Researcher: How does a binder grip a mostly helical surface where greasy side chains lie beside a histidine and acidic groups? The target is a putative lactose-specific phosphotransferase enzyme IIA component from Amygdalobacter, and the binder is a nanobody, numbered sequentially rather than by an antibody scheme.

Target sequence: MDDLELIFCQIIAQAGTAKSNYIEAMRCAREADFAKAESLINEANPAFMKAHEAHRELLVKEADGEKIPFSLLLMHAEDQLNSAEIFKTISEETLATMCTLLAKK

Starting nanobody: EVQLVESGGGLVQAGESLRLSCAASGSTSEFDVTGWYRQPPGKQREGVAAINRTGNTEYAESVKGRFAISKANAKNTVYLQMNSLRPEDTAVYYCKVLLGAAEYWGQGTQVTVSS

Predicted complex (target, then binder):
């Protein structure tokens, strides 16, 4: 596995870990376990940031003049990172919404 | 396991068009990324075009504006429309799928563009 493929795989793995935790947080919020939901979001955020940092390594290489070749794996990595960002926002809004709605009862 | 079968290759004149098909044994709606690679004579295999789960596409610079990738999930088929063909497009064209951690390749179809 060459250096670029290692970066692509790191993005995929870290984004996947972040997504898994964001999704589980929403499940916990549905069960009104808000402390666990918040804990899962806090665990997901470092993995999300690691995925972003690995992606930034690609931007640095490109700025230094390295050509990043066409790769289905790169496209998949960018998809997974974008997906993780969406789930981050949705999980945060879901937790806030559930907290608000259940506090009114 | 996914099996991929390419078709639609052949001999054409420069400036003409050709449409390649990649028939999949699995559901194309489940594929993370599907794309086309090509191997010109005596050269390394290179990426051509890709389409992801939501329909977003990417193209190699050498084919932008001439080639179009599309996906028909109802037919479990991915297409490569190749317009304004040039002799340098001569290659064996391969379909490739990413599904999770797995990669699947077709056997390839020959495209030959004569001047």
């Amino acid at each position: 596995m060459d250096d670029l493929e290692l970066i692509f795989c790191q993005i995929i793995a870290q984004a996947g870990t972040a997504k898994s935790n964001y999704i589980e947080a929403m499940r916990c919020a549905r069960e009104a376990d808000f402390a666990k939901a918040e804990s899962l979001i806090n665990e997901a955020n470092p993995a999300f940031m690691k995925a972003h940092e690995a992606h930034r390594e690609l931007l640095v290489k490109e700025a230094d003049g390295e050509k990043i070749p066409f790769s289905l794996l790169l496209m998949h990595a960018e998809d997974q990172l974008n997906s993780a960002e969406i789930f981050k926002t949705i999980s945060e809004e879901t937790l806030a919404t559930m907290c608000t709605l259940l506090a009114k009862k | 396991e996914v099996q991929l079968v390419e078709s639609g290759g052949g001999l054409v004149q420069a400036g003409e068009s050709l449409r390649l098909s990649c028939a999949a044994s699995g559901s194309t709606s489940e594929f993370d990324v599907t794309g086309w690679y090509r191997q010109p004579p005596g050269k390394q295999r290179e990426g051509v075009a890709a389409i992801n789960r939501t329909g977003n596409t990417e193209y190699a610079e050498s084919v932008k504006g001439r080639f179009a990738i599309s996906k028909a999930n109802a037919k479990n088929t991915v297409y490569l429309q190749m317009n304004s063909l040039r002799p340098e497009d001569t290659a064996v064209y391969y379909c490739k799928v990413l599904l999770g951690a797995a990669e699947y390749w077709g056997q390839g179809t020959q495209v030959t563009v004569s001047s």

Modeller: It has to cover the hydrophobic groups while accommodating their polar neighbours. On the target, these are Phe70 in a loop and the helical residues Leu72, Leu73, Met75, His76, Glu78 and Asp79. All structures and outcomes here are computed predictions, untested by experiment. The starting nanobody is our first baseline.

Researcher: Would p.Asp32Glu, in CDR1, loosen its grip?

Modeller: Yes, the predicted grip loosens greatly. Asp32 rests against the target's His76, whereas the mutant has no reliable docking position. The charge is the same, so the extra methylene may be more than this spot accommodates.

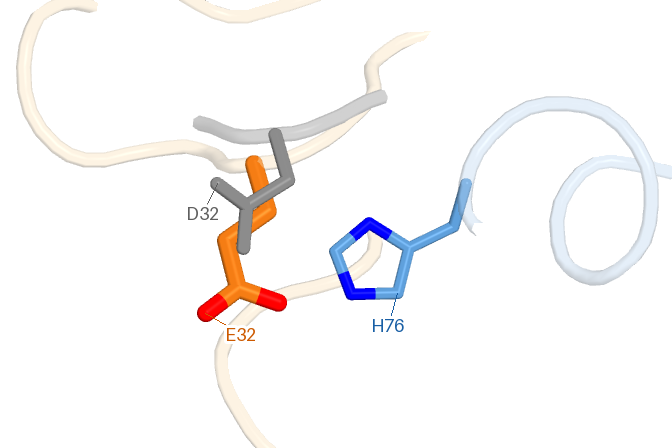
The p.Asp32Glu site beside target His76, with the old side chain gray, the new one orange and target residues blue. Throughout, dashed lines are the polar contacts of just the one model drawn; some don't hold up in repeat predictions, and the text doesn't count them.

Researcher: Is p.Glu58Lys, in CDR2, an improvement or a regression?

Modeller: A predicted improvement. Glu58 lies against the target's Met75 but brings its negative charge close to the target's Glu78. Lysine keeps the Met75 contact and forms a salt bridge with Glu78, plausibly turning repulsion into attraction. This mutant becomes the baseline.

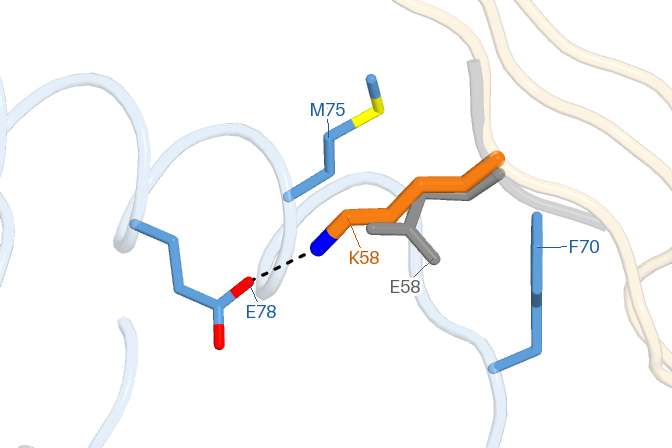
The p.Glu58Lys site with target Phe70, Met75 and Glu78.

Researcher: Does p.Asn52Ile, also in CDR2, leave binding unchanged?

Modeller: No, computed binding falls steeply. Asn52 touches the target's Met75 and hydrogen-bonds to its Asp79. Isoleucine touches both but offers the carboxylate no donor, a likely cost. Binder Ala50 also shifts from the target's Leu72 to Met75, and the Lys58 salt bridge disappears.

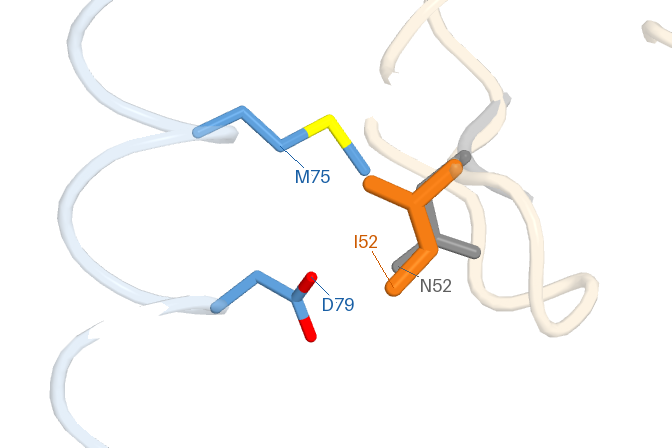
The p.Asn52Ile site with target Met75 and Asp79.

Researcher: Is p.Leu98Phe, in CDR3, likely to make the binder stickier?

Modeller: No, it is expected to be far less sticky. Leu98 sits on the target's Leu72 and Leu73, and phenylalanine adds His76. Binder Val33 gains Met75 and the Gly100 backbone bonds to His76, while Lys96 loses Leu72. These contacts don't readily explain the drop, though the rigid ring may fit awkwardly.

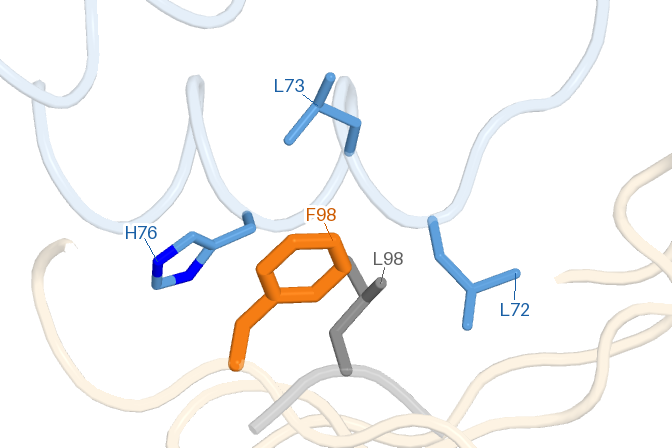
The p.Leu98Phe site with target Leu72, Leu73 and His76.

Researcher: Does p.Gly35Gln + p.Asn52Gln retain, exceed or fall short of the baseline's binding?

Modeller: It falls far short in the prediction. In the baseline, CDR1's Gly35 grazes the target's Leu72 and Asn52 bonds to its Asp79; the mutant finds no convincing placement. Both mutations add bulk, so crowding is plausible, but neither can be blamed individually.

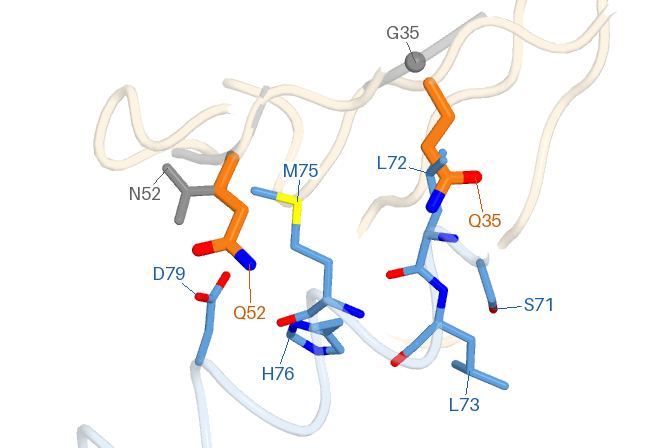
The p.Gly35Gln + p.Asn52Gln mutant laid onto the baseline's pose, with target Ser71, Leu72, Leu73, Met75, His76 and Asp79.

Researcher: What affinity change is expected for p.Asn52Thr + p.Leu98Arg?

Modeller: A predicted decrease. Threonine preserves the hydrogen bond to the target's Asp79, and arginine still lies on its Leu72 and Leu73. The binder gains contacts with Met75 and Phe70, but loses the Lys58 salt bridge, Ala50's contact with Leu72 and framework Tyr37's bond to the Leu72 backbone. A charge against leucines may be costly, although threonine could also contribute.

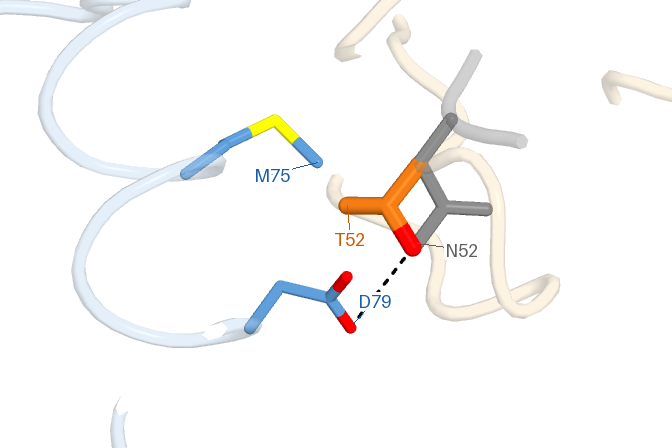
The p.Asn52Thr site with target Met75 and Asp79.

Researcher: Would p.Glu103Gln, in CDR3, cost the binder any grip?

Modeller: No, the modelled grip stays about the same. Glu103 has no consistent contact, and glutamine only brushes the target's Leu73. Charge seems to matter little at this fringe, and the baseline keeps glutamate.

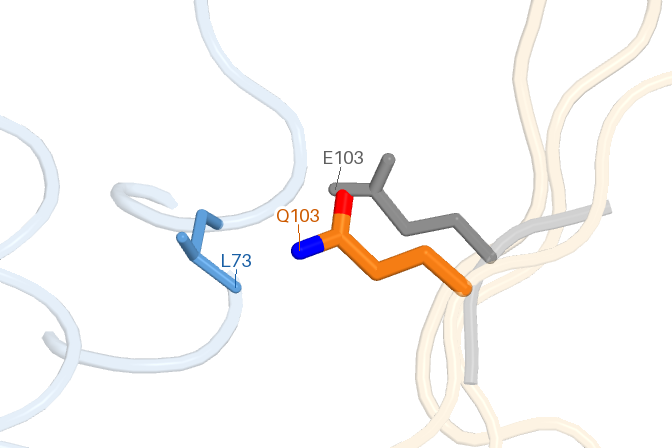
The p.Glu103Gln site with target Leu73.

Researcher: Is p.Ile51Val, in CDR2, a step forward or back?

Modeller: Neither; it is predicted to perform on par. Both side chains merely skim the target's Met75, so the missing methyl group probably contributes little there. Ile51 stays.

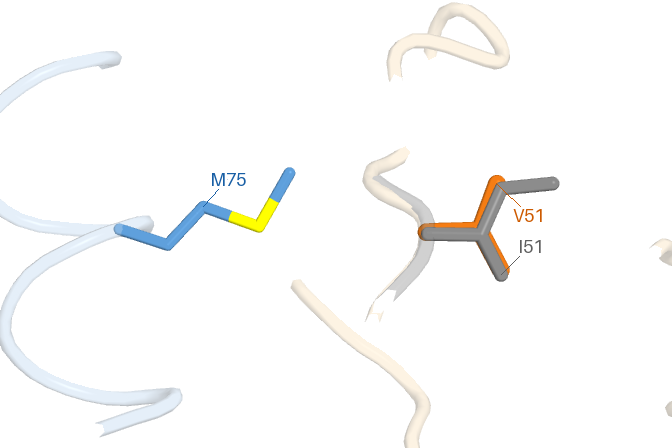
The p.Ile51Val site with target Met75.

Researcher: Is binding unaffected by p.Asn52Tyr?

Modeller: No, predicted binding drops sharply. Where asparagine fits against the target's Met75 and Asp79, tyrosine leaves the complex without a dependable arrangement. Its hydroxyl can donate a hydrogen bond, but the ring probably carries it too far out.

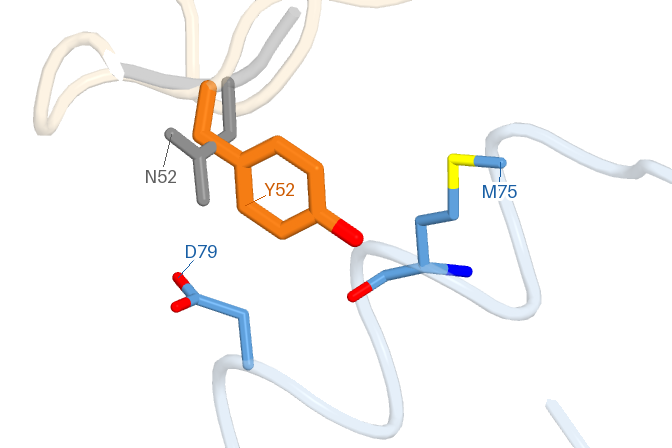
The p.Asn52Tyr site with target Met75 and Asp79.

Researcher: Should p.Ala50Trp, in CDR2, make the binder stickier?

Modeller: No, it is likely much less sticky, by the prediction. Ala50 nestles against the target's Phe70 and Leu72, and no credible pose emerges with tryptophan. The surroundings are hydrophobic, but a space suited to a methyl group may not admit an indole.

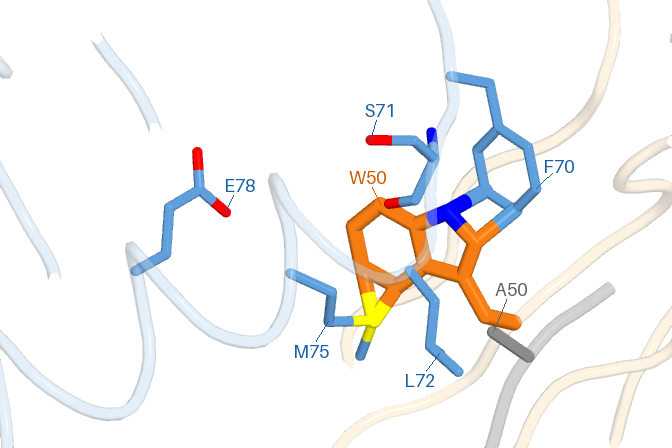
The p.Ala50Trp site with target Phe70, Ser71, Leu72, Met75 and Glu78.

Researcher: Does p.Lys58Asn match, beat or trail the baseline?

Modeller: It trails by a wide margin in computed binding. Lysine lies along the target's Met75 and pairs with its Glu78, while asparagine only glances off Phe70 and Met75. Short and neutral, it apparently replaces neither the hydrocarbon stem nor the charge.

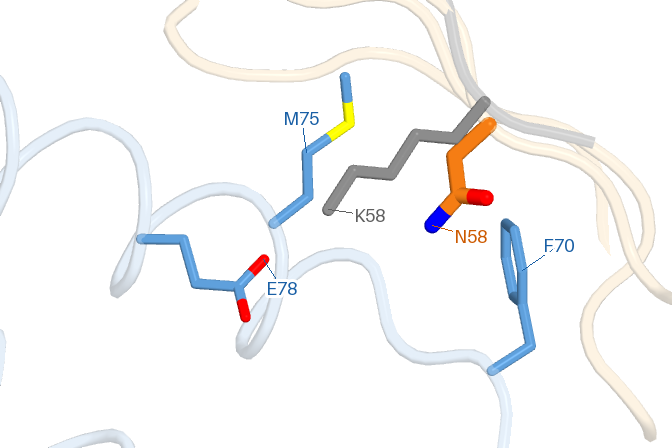
The p.Lys58Asn site with target Phe70, Met75 and Glu78.

Researcher: How is affinity expected to change with p.Leu98Val + p.Glu103Gln?

Modeller: The prediction is an increase. Valine keeps the target's Leu72 and Leu73 and adds His76, while binder Val33 gains Met75. Gln103 only brushes the target's Glu5 and Leu73. Since p.Glu103Gln alone makes little difference, valine is the likelier cause, perhaps letting the surfaces settle closer. Both mutations join Lys58 in the baseline.

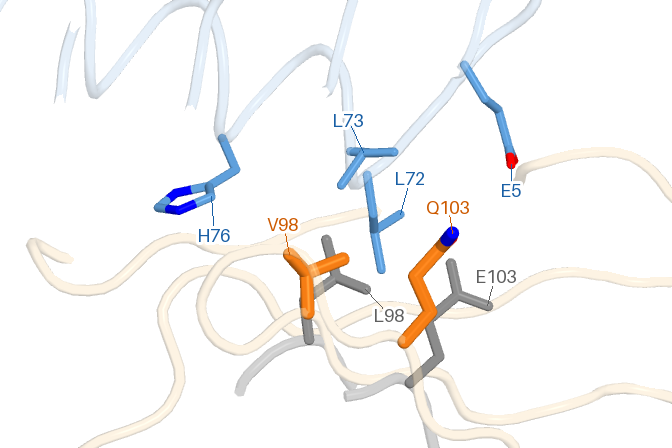
The p.Leu98Val + p.Glu103Gln sites with target Glu5, Leu72, Leu73 and His76.

Researcher: Would the binder lose grip with p.Gly35Ser + p.Ala50Val?

Modeller: Yes, its predicted grip weakens greatly. Gly35 lies just at the target's Leu72, and Ala50 meets both Leu72 and Phe70; the mutant has no trustworthy docking. Even modest enlargement may crowd this region, though the pair doesn't reveal which mutation matters.

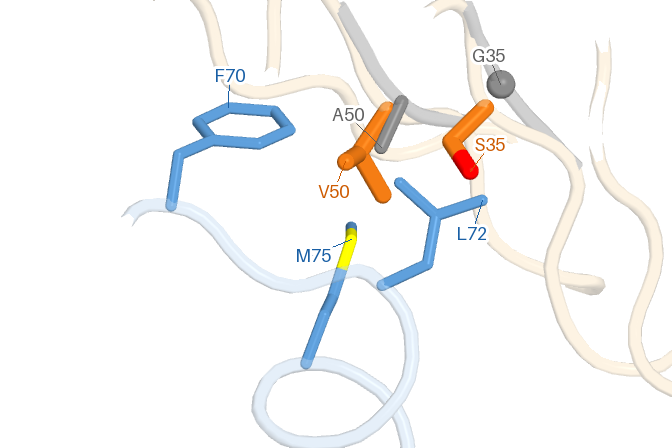
The p.Gly35Ser + p.Ala50Val mutant laid onto the baseline's pose, with target Phe70, Leu72 and Met75.

Researcher: Is p.Lys58Val an improvement or a regression?

Modeller: A modelled regression. In this baseline, Lys58 lies on the target's Phe70 and Met75, and the salt bridge no longer appears. Valine keeps only Met75, while binder Tyr37 picks up Phe70. Lysine's reach may therefore matter as well as its charge.

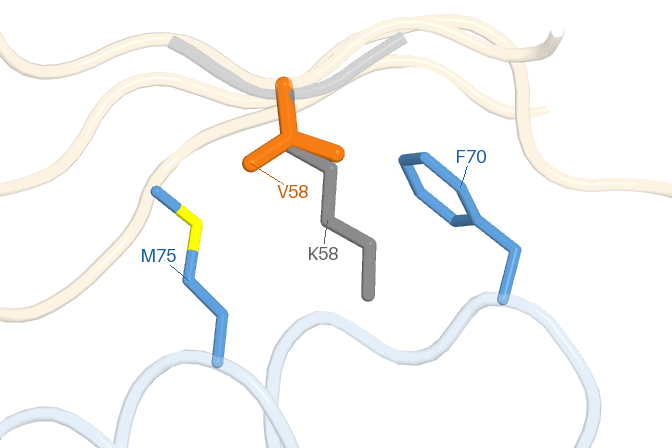
The p.Lys58Val site with target Phe70 and Met75.

Researcher: Does p.Thr34Asp + p.Asn52Val leave binding where it is?

Modeller: No, computed binding goes down. CDR1's residue 34 hardly meets the target's Leu72 either way. Val52 keeps the target's Met75 but forfeits the Asp79 hydrogen bond. Binder Val33 loses Met75 as Ala50 gains it, and Tyr37 adds packing and a hydrogen bond to Phe70's backbone. The lost Asp79 bond is a plausible cause, but the new aspartate could share responsibility.

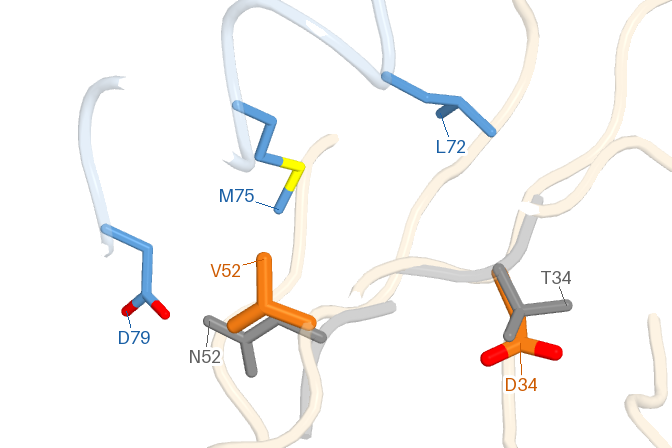
The p.Thr34Asp + p.Asn52Val sites with target Leu72, Met75 and Asp79.

Researcher: Is p.Ala50Tyr likely to add stickiness?

Modeller: No, it is expected to stick far less well. Alanine's fit against the target's Phe70 and Leu72 gives way to an unresolved pose. As with tryptophan, the ring probably lacks room.

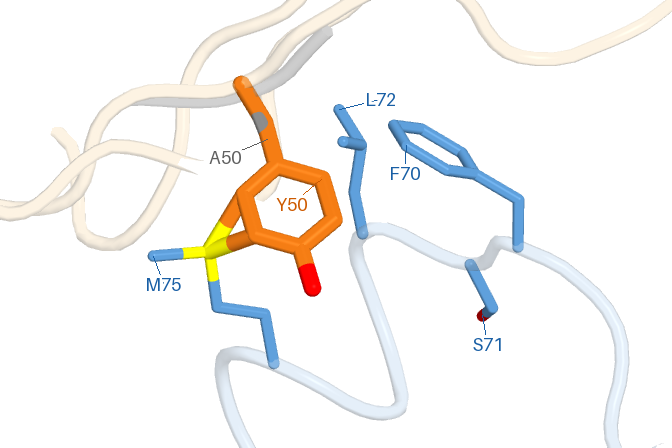
The p.Ala50Tyr site with target Phe70, Ser71, Leu72 and Met75.

Researcher: Does p.Asn52Ala + p.Gly100Ser retain, exceed or fall short of the baseline's binding?

Modeller: It is predicted to fall short. Alanine loses the hydrogen bond to the target's Asp79 and scarcely reaches Met75. In CDR3, Gly100 skims the target's Ile12, Leu73 and His76, whereas Ser100 bonds to His76 through its backbone. That gain may not offset the loss at 52, but the two effects aren't separated.

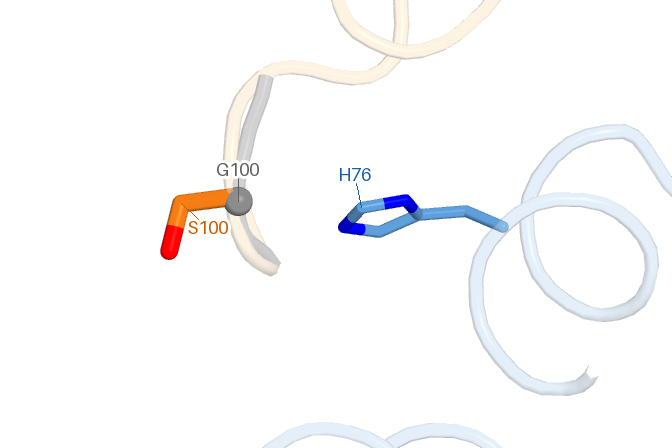
The p.Gly100Ser site with target His76.

Researcher: Which design comes out best overall?

Modeller: The one carrying p.Glu58Lys + p.Leu98Val + p.Glu103Gln. It is predicted to bind far better than the starting nanobody, with moderate confidence in the modelled interface.

Final nanobody: EVQLVESGGGLVQAGESLRLSCAASGSTSEFDVTGWYRQPPGKQREGVAAINRTGNTKYAESVKGRFAISKANAKNTVYLQMNSLRPEDTAVYYCKVVLGAAQYWGQGTQVTVSS

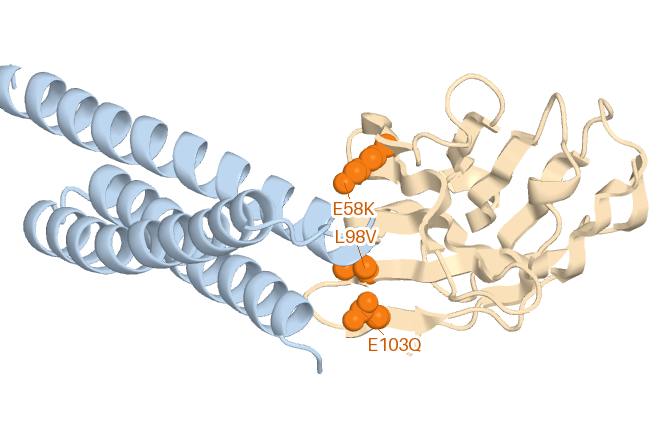
The whole final complex, with the target pale blue, the binder pale orange and side chains that differ from the start as orange spheres.

Researcher: What does this target want from a binder?

Modeller: The predictions favor compact hydrophobic side chains over its greasy patch. Binder Val33, Tyr37, Ala50, Lys96 and Val98 gather around the target's Leu72, with Tyr37 also bonding to its backbone. Ala50 covers the target's Phe70, Val33 its Met75 and His76, and Val98 its Leu73 and His76.

Around that patch, they favor a short aspartate at binder position 32 against His76, and a small hydrogen-bond donor at 52, preferably asparagine, facing Asp79. Position 58 does best with lysine, long enough to lie across Phe70 and Met75 and positive near Glu78. Positions 51 and 103 tolerate the conservative mutations tried.

The predictions disfavor aromatic rings at 50, 52 and 98, a longer acid at 32, a purely hydrophobic residue at 52, and an acidic or short one at 58. Keeping Gly35 looks prudent, although it is only ever mutated alongside another residue.